Fitting a nanobody to the helical face of a CFEM domain

The chemical problem at this site is how to cover a largely greasy surface while satisfying the polar groups scattered through it. The target, a CFEM domain-containing protein from Hypocreomycetidae, offers helices bearing nonpolar side chains, an arginine among them, and a loop with exposed backbone. The binder is a 122-residue nanobody. All structures and binding effects here are predictions, and none were measured.

Target sequence: MHLTAAIVAFCAIAVSAQDLGGLPECAKPCFIDNFPKSGCSNPNDYSCLCQSKNYIEAVTGCVVQKCQGTDLLDARQWAAEKCKAAGHPI

Starting nanobody: QVQLQESGGGLVQAGGSLRLSCAASGTFFRILKTGWYRQAPGKERELVASIDSGDNIKYADSVKGRFTISRDNAKNTVYLQMNSLKPEDTAVYYCAVVVNFLGRNYWFDMYWGQGTQVTVSS

This is the structural model for those sequences.
């Protein structure tokens, strides 16, 4: 009886990469590490992410702590643009 | 809206001291971080010092041991005490605040002061 459980773990891994191009490096871990708080299934679904209070609050606290000056402004603008494009301006 | 009132700049001889102040006013906001930035002619604006709501402080390497950031939460005011000033400290100094507005947007906004000139002569 070989249930070869090899089958499906593959799918979860294939979806892992969040597209953070253009985001300052100091902010990238903030978006990645807090994704589990979002309640969203796809880390690139900005329609979902931009409506998640828990995600936005967690990312805000993290970015404010880890970024300075123009990186803060760039991260804010990056996120505002993503959420505006997704129809949920923040 | 948040409005920032900066003061304390001016002309001073090398080795001297200045104290900058930045008072934030407005309603329905909470300050998450405050900082001082400076921009010398032909240079990029750079962080000088910051203090967040948890009292975590950061200084630029060029000012450590000479500058001290502090705040007075009752007055929504942040201070930069600048001692042992050098000609290379000459710049326009900007106060910046990072805020979260109560009951509105869950993201943050950043507000800049108008800048105050600090000139350190030999």
């Amino acid at each position: 009886m070989h249930l070869t459980a090899a089958i499906v773990a593959f799918c979860a891994i294939a979806v892992s990469a969040q597209d953070l191009g253009g985001l300052p490096e100091c902010a990238k871990p903030c978006f990645i590490d807090n994704f589990p708080k979002s309640g969203c299934s796809n880390p690139n679904d900005y329609s979902c992410l931009c409506q998640s209070k828990n995600y936005i609050e967690a990312v805000t606290g993290c970015v404010v702590q880890k970024c300075q000056g123009t990186d803060l402004l760039d991260a804010r603008q990056w996120a505002a643009e993503k959420c505006k494009a997704a129809g949920h301006p923040i | 809206q948040v409005q920032l009132q900066e003061s304390g700049g001016g002309l001073v001889q090398a080795g001297g001291s200045l104290r900058l102040s930045c008072a934030a006013s407005g309603t329905f906001f909470r300050i998450l971080k405050t900082g001082w930035y400076r921009q010398a002619p032909g240079k990029e604006r750079e962080l000088v010092a910051s203090i967040d709501s948890g009292d975590n402080i950061k200084y630029a390497d060029s000012v450590k041991g000479r500058f001290t950031i502090s705040r007075d939460n009752a007055k929504n005011t942040v201070y930069l005490q600048m001692n042992s000033l050098k000609p290379e400290d000459t710049a326009v100094y900007y106060c910046a605040v990072v805020v979260n507005f109560l009951g509105r947007n869950y993201w943050f906004d950043m507000y800049w002061g108008q800048g105050t000139q600090v000139t350190v002569s030999s």

Numbering runs sequentially along each chain, without an antibody scheme. Initially, the binder's CDR3 lies against the target's helices, with Trp107 and Phe108 making broad contact and Asp109 forming a salt bridge to target Arg76. CDR1 meets target Val64, while framework residues reach the loop at target Gln68 and Gly69. Each candidate makes one change to the incumbent, the best design so far.

For the Phe108→Val candidate, predicted binding strength shrinks sharply. In CDR3, the phenylalanine rests against target Val63, Val64, Leu72 and Arg76, and its backbone hydrogen bonds to Arg76. With valine, no reliable bound arrangement emerges. A short side chain probably cannot span the surface that the ring covers, and the starting design stays.

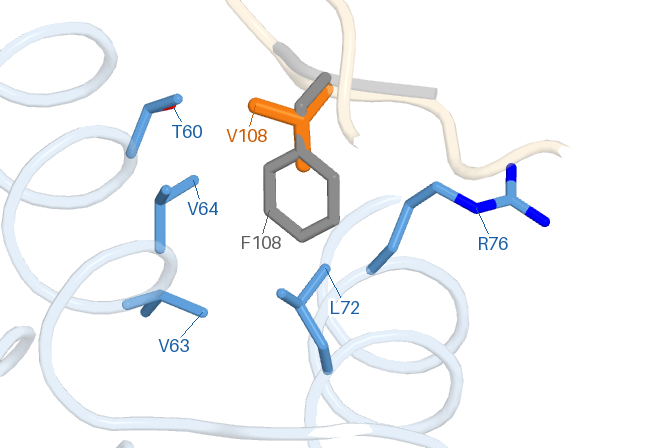
Phe108→Val near target Val63, Val64, Leu72 and Arg76, with the old side chain gray, the new one orange and target residues blue. Only one of the repeated predictions is pictured each time, with dashes for its possible hydrogen bonds; the text counts only contacts that most of the models share.

The Val98→Asp candidate has a far lower computed affinity than the incumbent. This CDR3 valine sits against target Val64, whereas the aspartate version cannot be placed with confidence. A carboxylate is costly to strip of water, and a nonpolar neighbor presumably offers nothing in return. Valine stays.

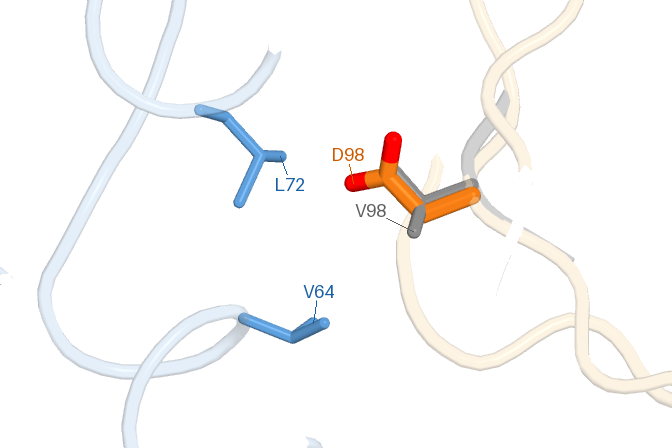
Val98→Asp beside target Val64 and Leu72.

With Phe108→Ile, the predicted direction of binding is downward. The ring's contacts with target Val63, Val64, Leu72 and Arg76 give way to an uncertain complex. Isoleucine is thoroughly hydrophobic, so greasiness alone seems insufficient without the reach and flat face of a ring. The incumbent stands.

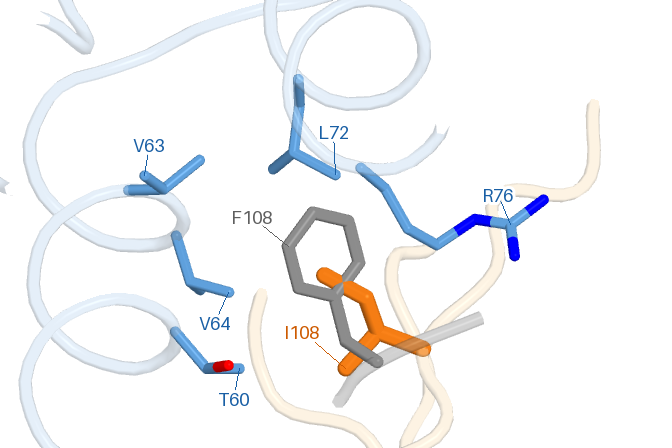
Phe108→Ile among target Thr60, Val63, Val64, Leu72 and Arg76.

With Phe108→Tyr, the nanobody is expected to bind more tightly. Tyrosine keeps the phenylalanine's contacts, extends them to target Thr60, and adds hydrogen bonding to the backbone of target Leu72 and Arg76. The likely advantage is a ring that still covers the nonpolar patch while its hydroxyl finds polar partners. This candidate becomes the incumbent.

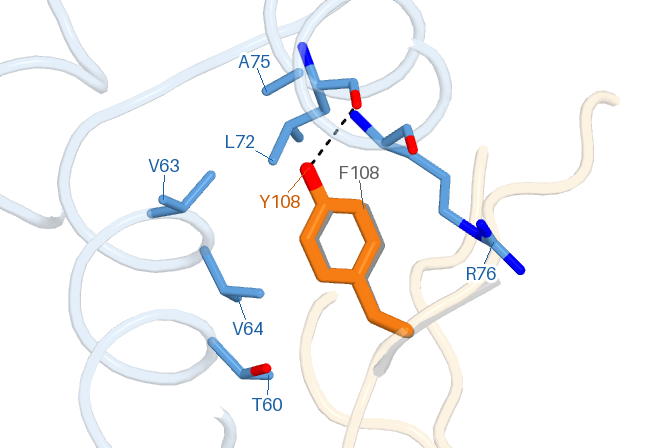
Phe108→Tyr with target Thr60, Val63, Val64, Leu72, Ala75 and Arg76.

Engineered into that design, Asn105→Gly roughly preserves predicted binding. The CDR3 asparagine only grazes target Ile56 and Ile90, and glycine makes no persistent contact. This peripheral side chain apparently contributes little. With no gain from removing it, Asn105 stays.

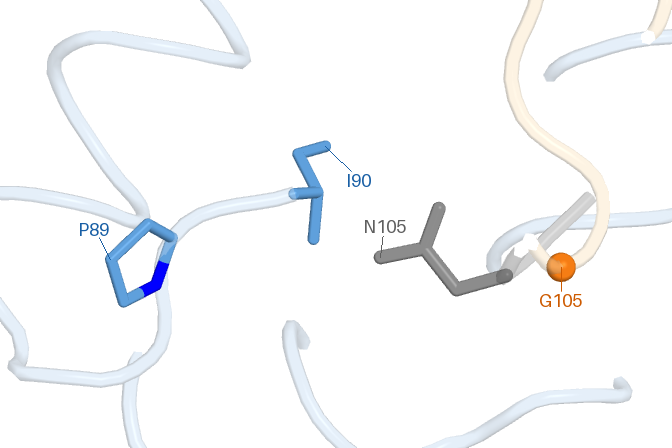
Asn105→Gly near target Pro89 and Ile90.

In the modelled complex, the Tyr108→Glu candidate binds far less favorably than the incumbent. Tyrosine supplies both nonpolar contact and hydrogen bonds, while glutamate yields no dependable binding geometry. Target Arg76 might look like a partner for an acid, but the neighboring valines and leucine probably make this a poor place for charge. Tyrosine is retained.

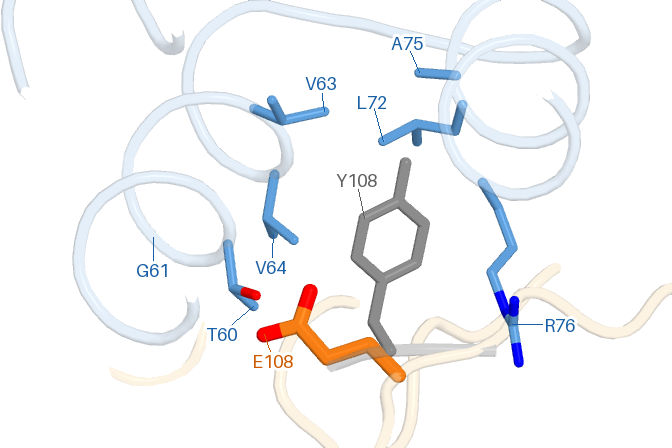
Tyr108→Glu laid onto the earlier design's pose, near target Val63, Val64, Leu72 and Arg76.

For Lys33→Ala, the computed strength of binding falls steeply. This CDR1 lysine lies along target Val64 and hydrogen bonds to the backbone of Val64 and Cys67, as well as to Gln68. The alanine candidate has no trustworthy placement. Lysine's long chain and terminal amine seem well suited to reaching backbone carbonyls where the helix gives way to the loop, which a methyl group cannot do. Lysine stays.

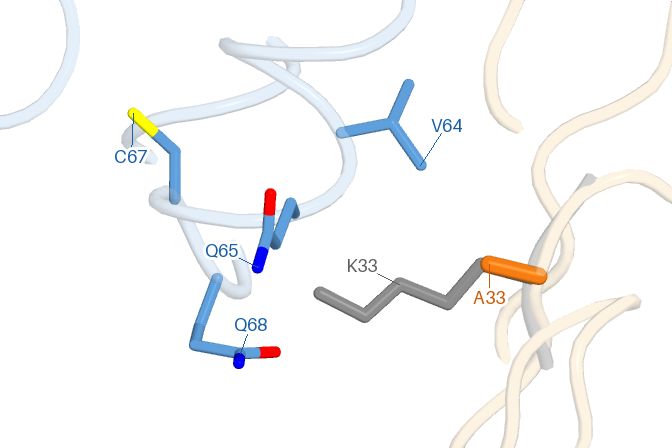
Lys33→Ala laid onto the earlier design's pose, beside target Val64, Gln65, Cys67 and Gln68.

The Trp107→Glu candidate has a predicted affinity similar to the incumbent's. The CDR3 tryptophan touches target Phe31, Ile56, Val59, Thr60, Arg76, Ala79 and Ile90, yet glutamate holds no lasting contact. Elsewhere, binder Lys33 gains a hydrogen bond to the backbone of target Gln65, binder Ser50 gains one to Gln68, and binder Tyr106 meets Ile56. Binder Lys58 loses its bond to the Gln65 backbone, and Tyr108 leaves target Val63.

This rearrangement may compensate, although the contacts do not fully explain the tie. A residue that touches a lot of surface is not necessarily indispensable. The incumbent keeps Trp107.

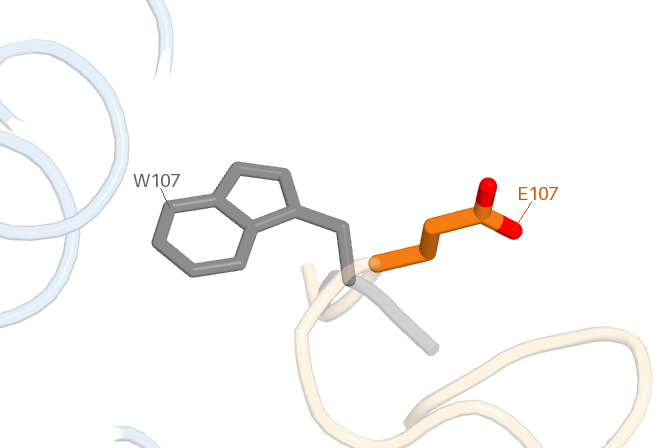
Trp107→Glu with the old binder laid onto the new pose and no target residue close enough to be drawn.

With Val98→Glu, predicted binding heads sharply downward. In the incumbent, valine only brushes target Val64 and Leu72, and with glutamate the complex is poorly defined. As with aspartate, charge in nonpolar surroundings is a plausible cause, though valine's light contact suggests it may also matter for the binder's own shape. The change is dropped.

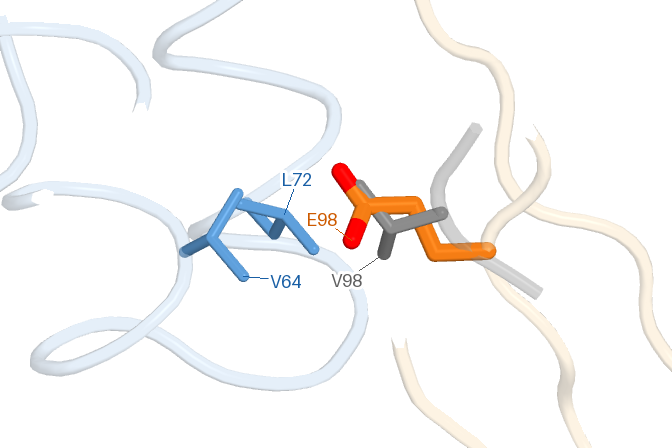
Val98→Glu beside target Val64 and Leu72.

With Tyr108→Trp, the binder is expected to hold the target more tightly. The indole keeps contact with target Thr60, Val63, Val64 and Arg76, adds Ala75, and hydrogen bonds to the Leu72 backbone. Packing against Leu72 and the hydrogen bonds to Arg76 drop out in this model. Elsewhere, binder Trp107 reaches target Cys83, and binder Lys58 loses its bond to the Gln65 backbone. A broader ring that still carries a donor probably fills the patch better, and Trp108 is carried forward.

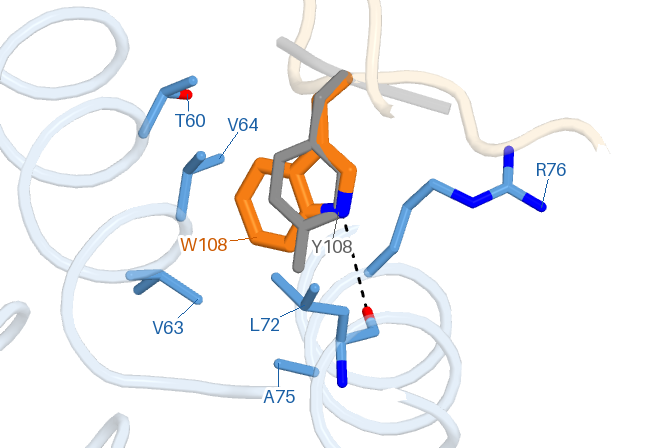
Tyr108→Trp with target Thr60, Val63, Val64, Leu72, Ala75 and Arg76.

Introduced into this incumbent, Trp108→His greatly loosens predicted binding. Tryptophan stretches from target Thr60 to Ala75 and Arg76, while histidine produces no convincing complex. Histidine is aromatic and can donate a hydrogen bond, but it is smaller and more polar, which suggests that nonpolar area is needed too. Tryptophan stays.

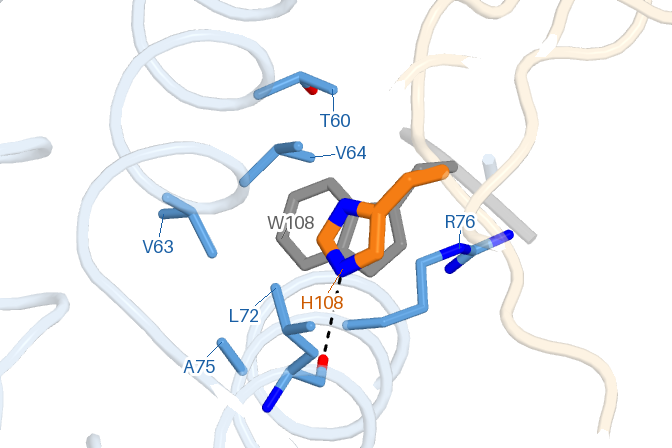
Trp108→His among target Thr60, Val63, Val64, Leu72, Ala75 and Arg76.

In the modelled complex, the Tyr106→Pro candidate binds more favorably than the incumbent. The CDR3 tyrosine leans on target Ile90, whereas proline settles against Ile56. Binder Asn105 loses contact with target Lys53, and Trp107 with target Val59, so the gain is not a matter of more contact. Proline restricts the backbone and may help hold CDR3 in a suitable shape while offering a small nonpolar surface. This becomes the incumbent.

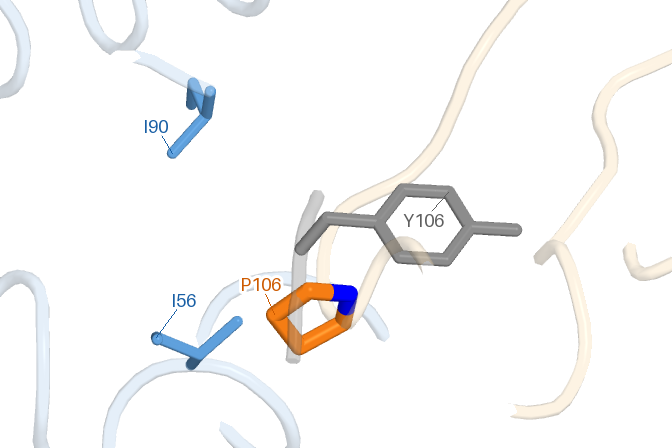
Tyr106→Pro near target Ile56 and Ile90.

For Trp108→Thr, predicted binding strength shrinks drastically. In the incumbent, tryptophan contacts target Thr60, Val63, Val64, Leu72, Ala75 and Arg76, with hydrogen bonds to Leu72 and Arg76. Threonine leaves the binding arrangement unresolved. Like valine, it is short and branched, and its hydroxyl apparently cannot make up for the missing ring. Trp108 is kept.

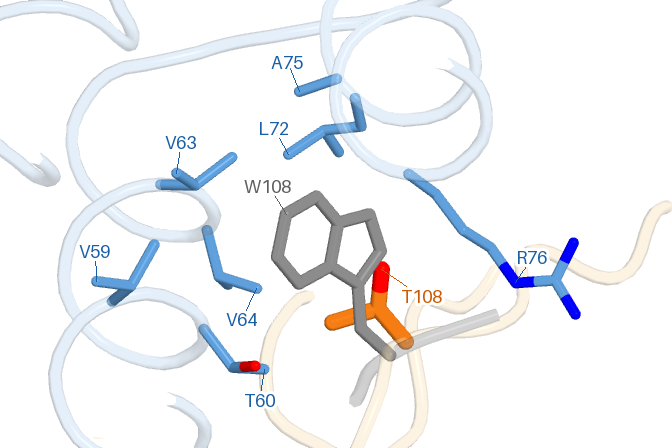
Trp108→Thr with target Val59, Thr60, Val63, Val64, Leu72, Ala75 and Arg76.

The Val98→Leu candidate has a much lower computed affinity than the incumbent. Leucine presses against target Val64 and Leu72, which valine only skims, but binder Trp108 loses its packing against Leu72. The extra bulk may crowd the neighboring ring. Since an uncharged replacement also fares badly, position 98 seems to demand valine's compact shape as well as its nonpolar character. Valine stays.

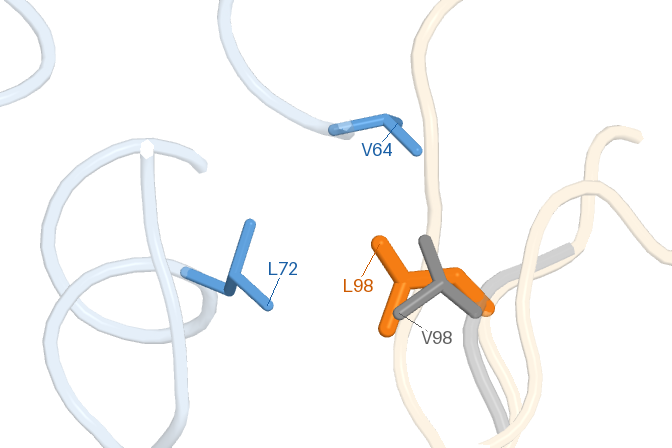
Val98→Leu beside target Val64 and Leu72.

With Leu32→Ile, the predicted trend in binding is steeply downward. Both side chains touch target Val64 from CDR1, though binder Trp108 again loses its packing against target Leu72. Branching closer to the backbone may shift how the nanobody sits, but these contacts hardly account for so large a drop. Leucine is retained.

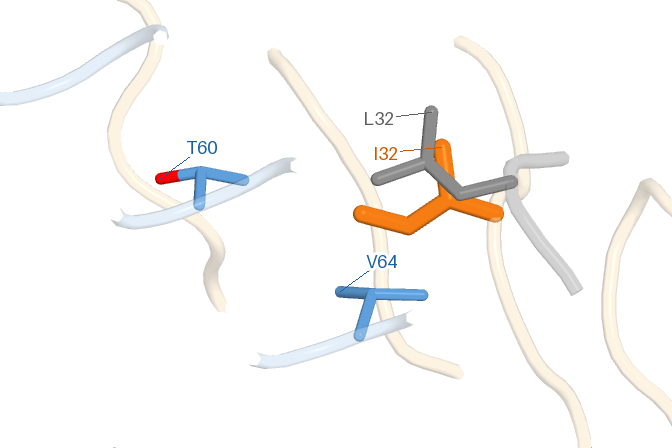
Leu32→Ile near target Thr60 and Val64.

With Leu32→Asn, the nanobody is expected to bind far less tightly. Leucine's contact with target Val64 fades to a light touch on Thr60 and Val64, and binder Trp108 once more loses its packing against target Leu72. A polar amide is a poor match for valine. Together with the isoleucine result, this suggests that both shape and hydrophobicity matter here. The incumbent stands.

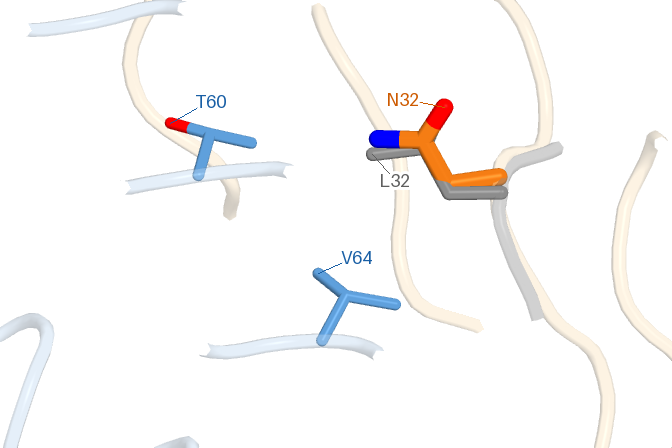
Leu32→Asn near target Thr60 and Val64.

The best design overall carries Tyr106→Pro and Phe108→Trp, the latter reached by way of tyrosine. It is predicted to bind far better than the starting nanobody, with moderate confidence in the modelled interface.

Final nanobody: QVQLQESGGGLVQAGGSLRLSCAASGTFFRILKTGWYRQAPGKERELVASIDSGDNIKYADSVKGRFTISRDNAKNTVYLQMNSLKPEDTAVYYCAVVVNFLGRNPWWDMYWGQGTQVTVSS

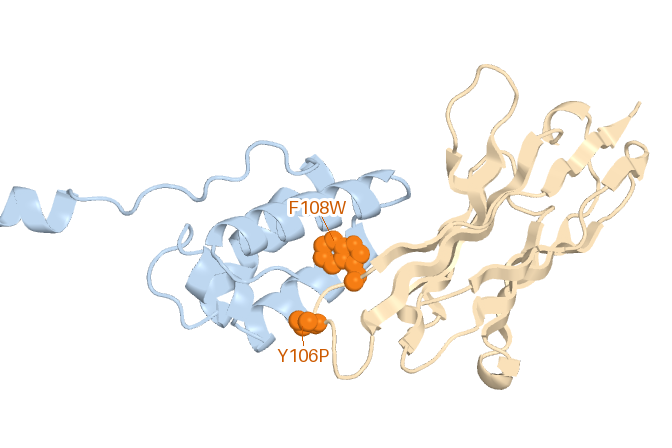
The whole final complex, with the target pale blue, the binder pale orange and side chains that differ from the start as orange spheres.

For this target, the predictions favor a large, mostly nonpolar aromatic at binder position 108, covering target Thr60, Val63, Val64, Leu72, Ala75 and Arg76. Tryptophan does best and tyrosine next, both able to hydrogen bond to the target's backbone. Around target Val64, they favor leucine at binder position 32, compact valine at 98, and lysine at 33 to reach the backbone of Val64 and Cys67. Proline is preferred to tyrosine at 106, beside target Ile56.

Binder positions 105 and 107 each tolerate the one replacement tried. The salt bridge from binder Asp109 to target Arg76 persists, as do the contacts of binder Tyr37, Leu47 and Met110 around the target's loop, but their importance is untested. The predictions argue against small, aliphatic or strongly polar side chains at 108, acids or extra bulk at 98, and cutting Lys33 back to alanine. They also disfavor replacing Leu32, even with something as similar as isoleucine.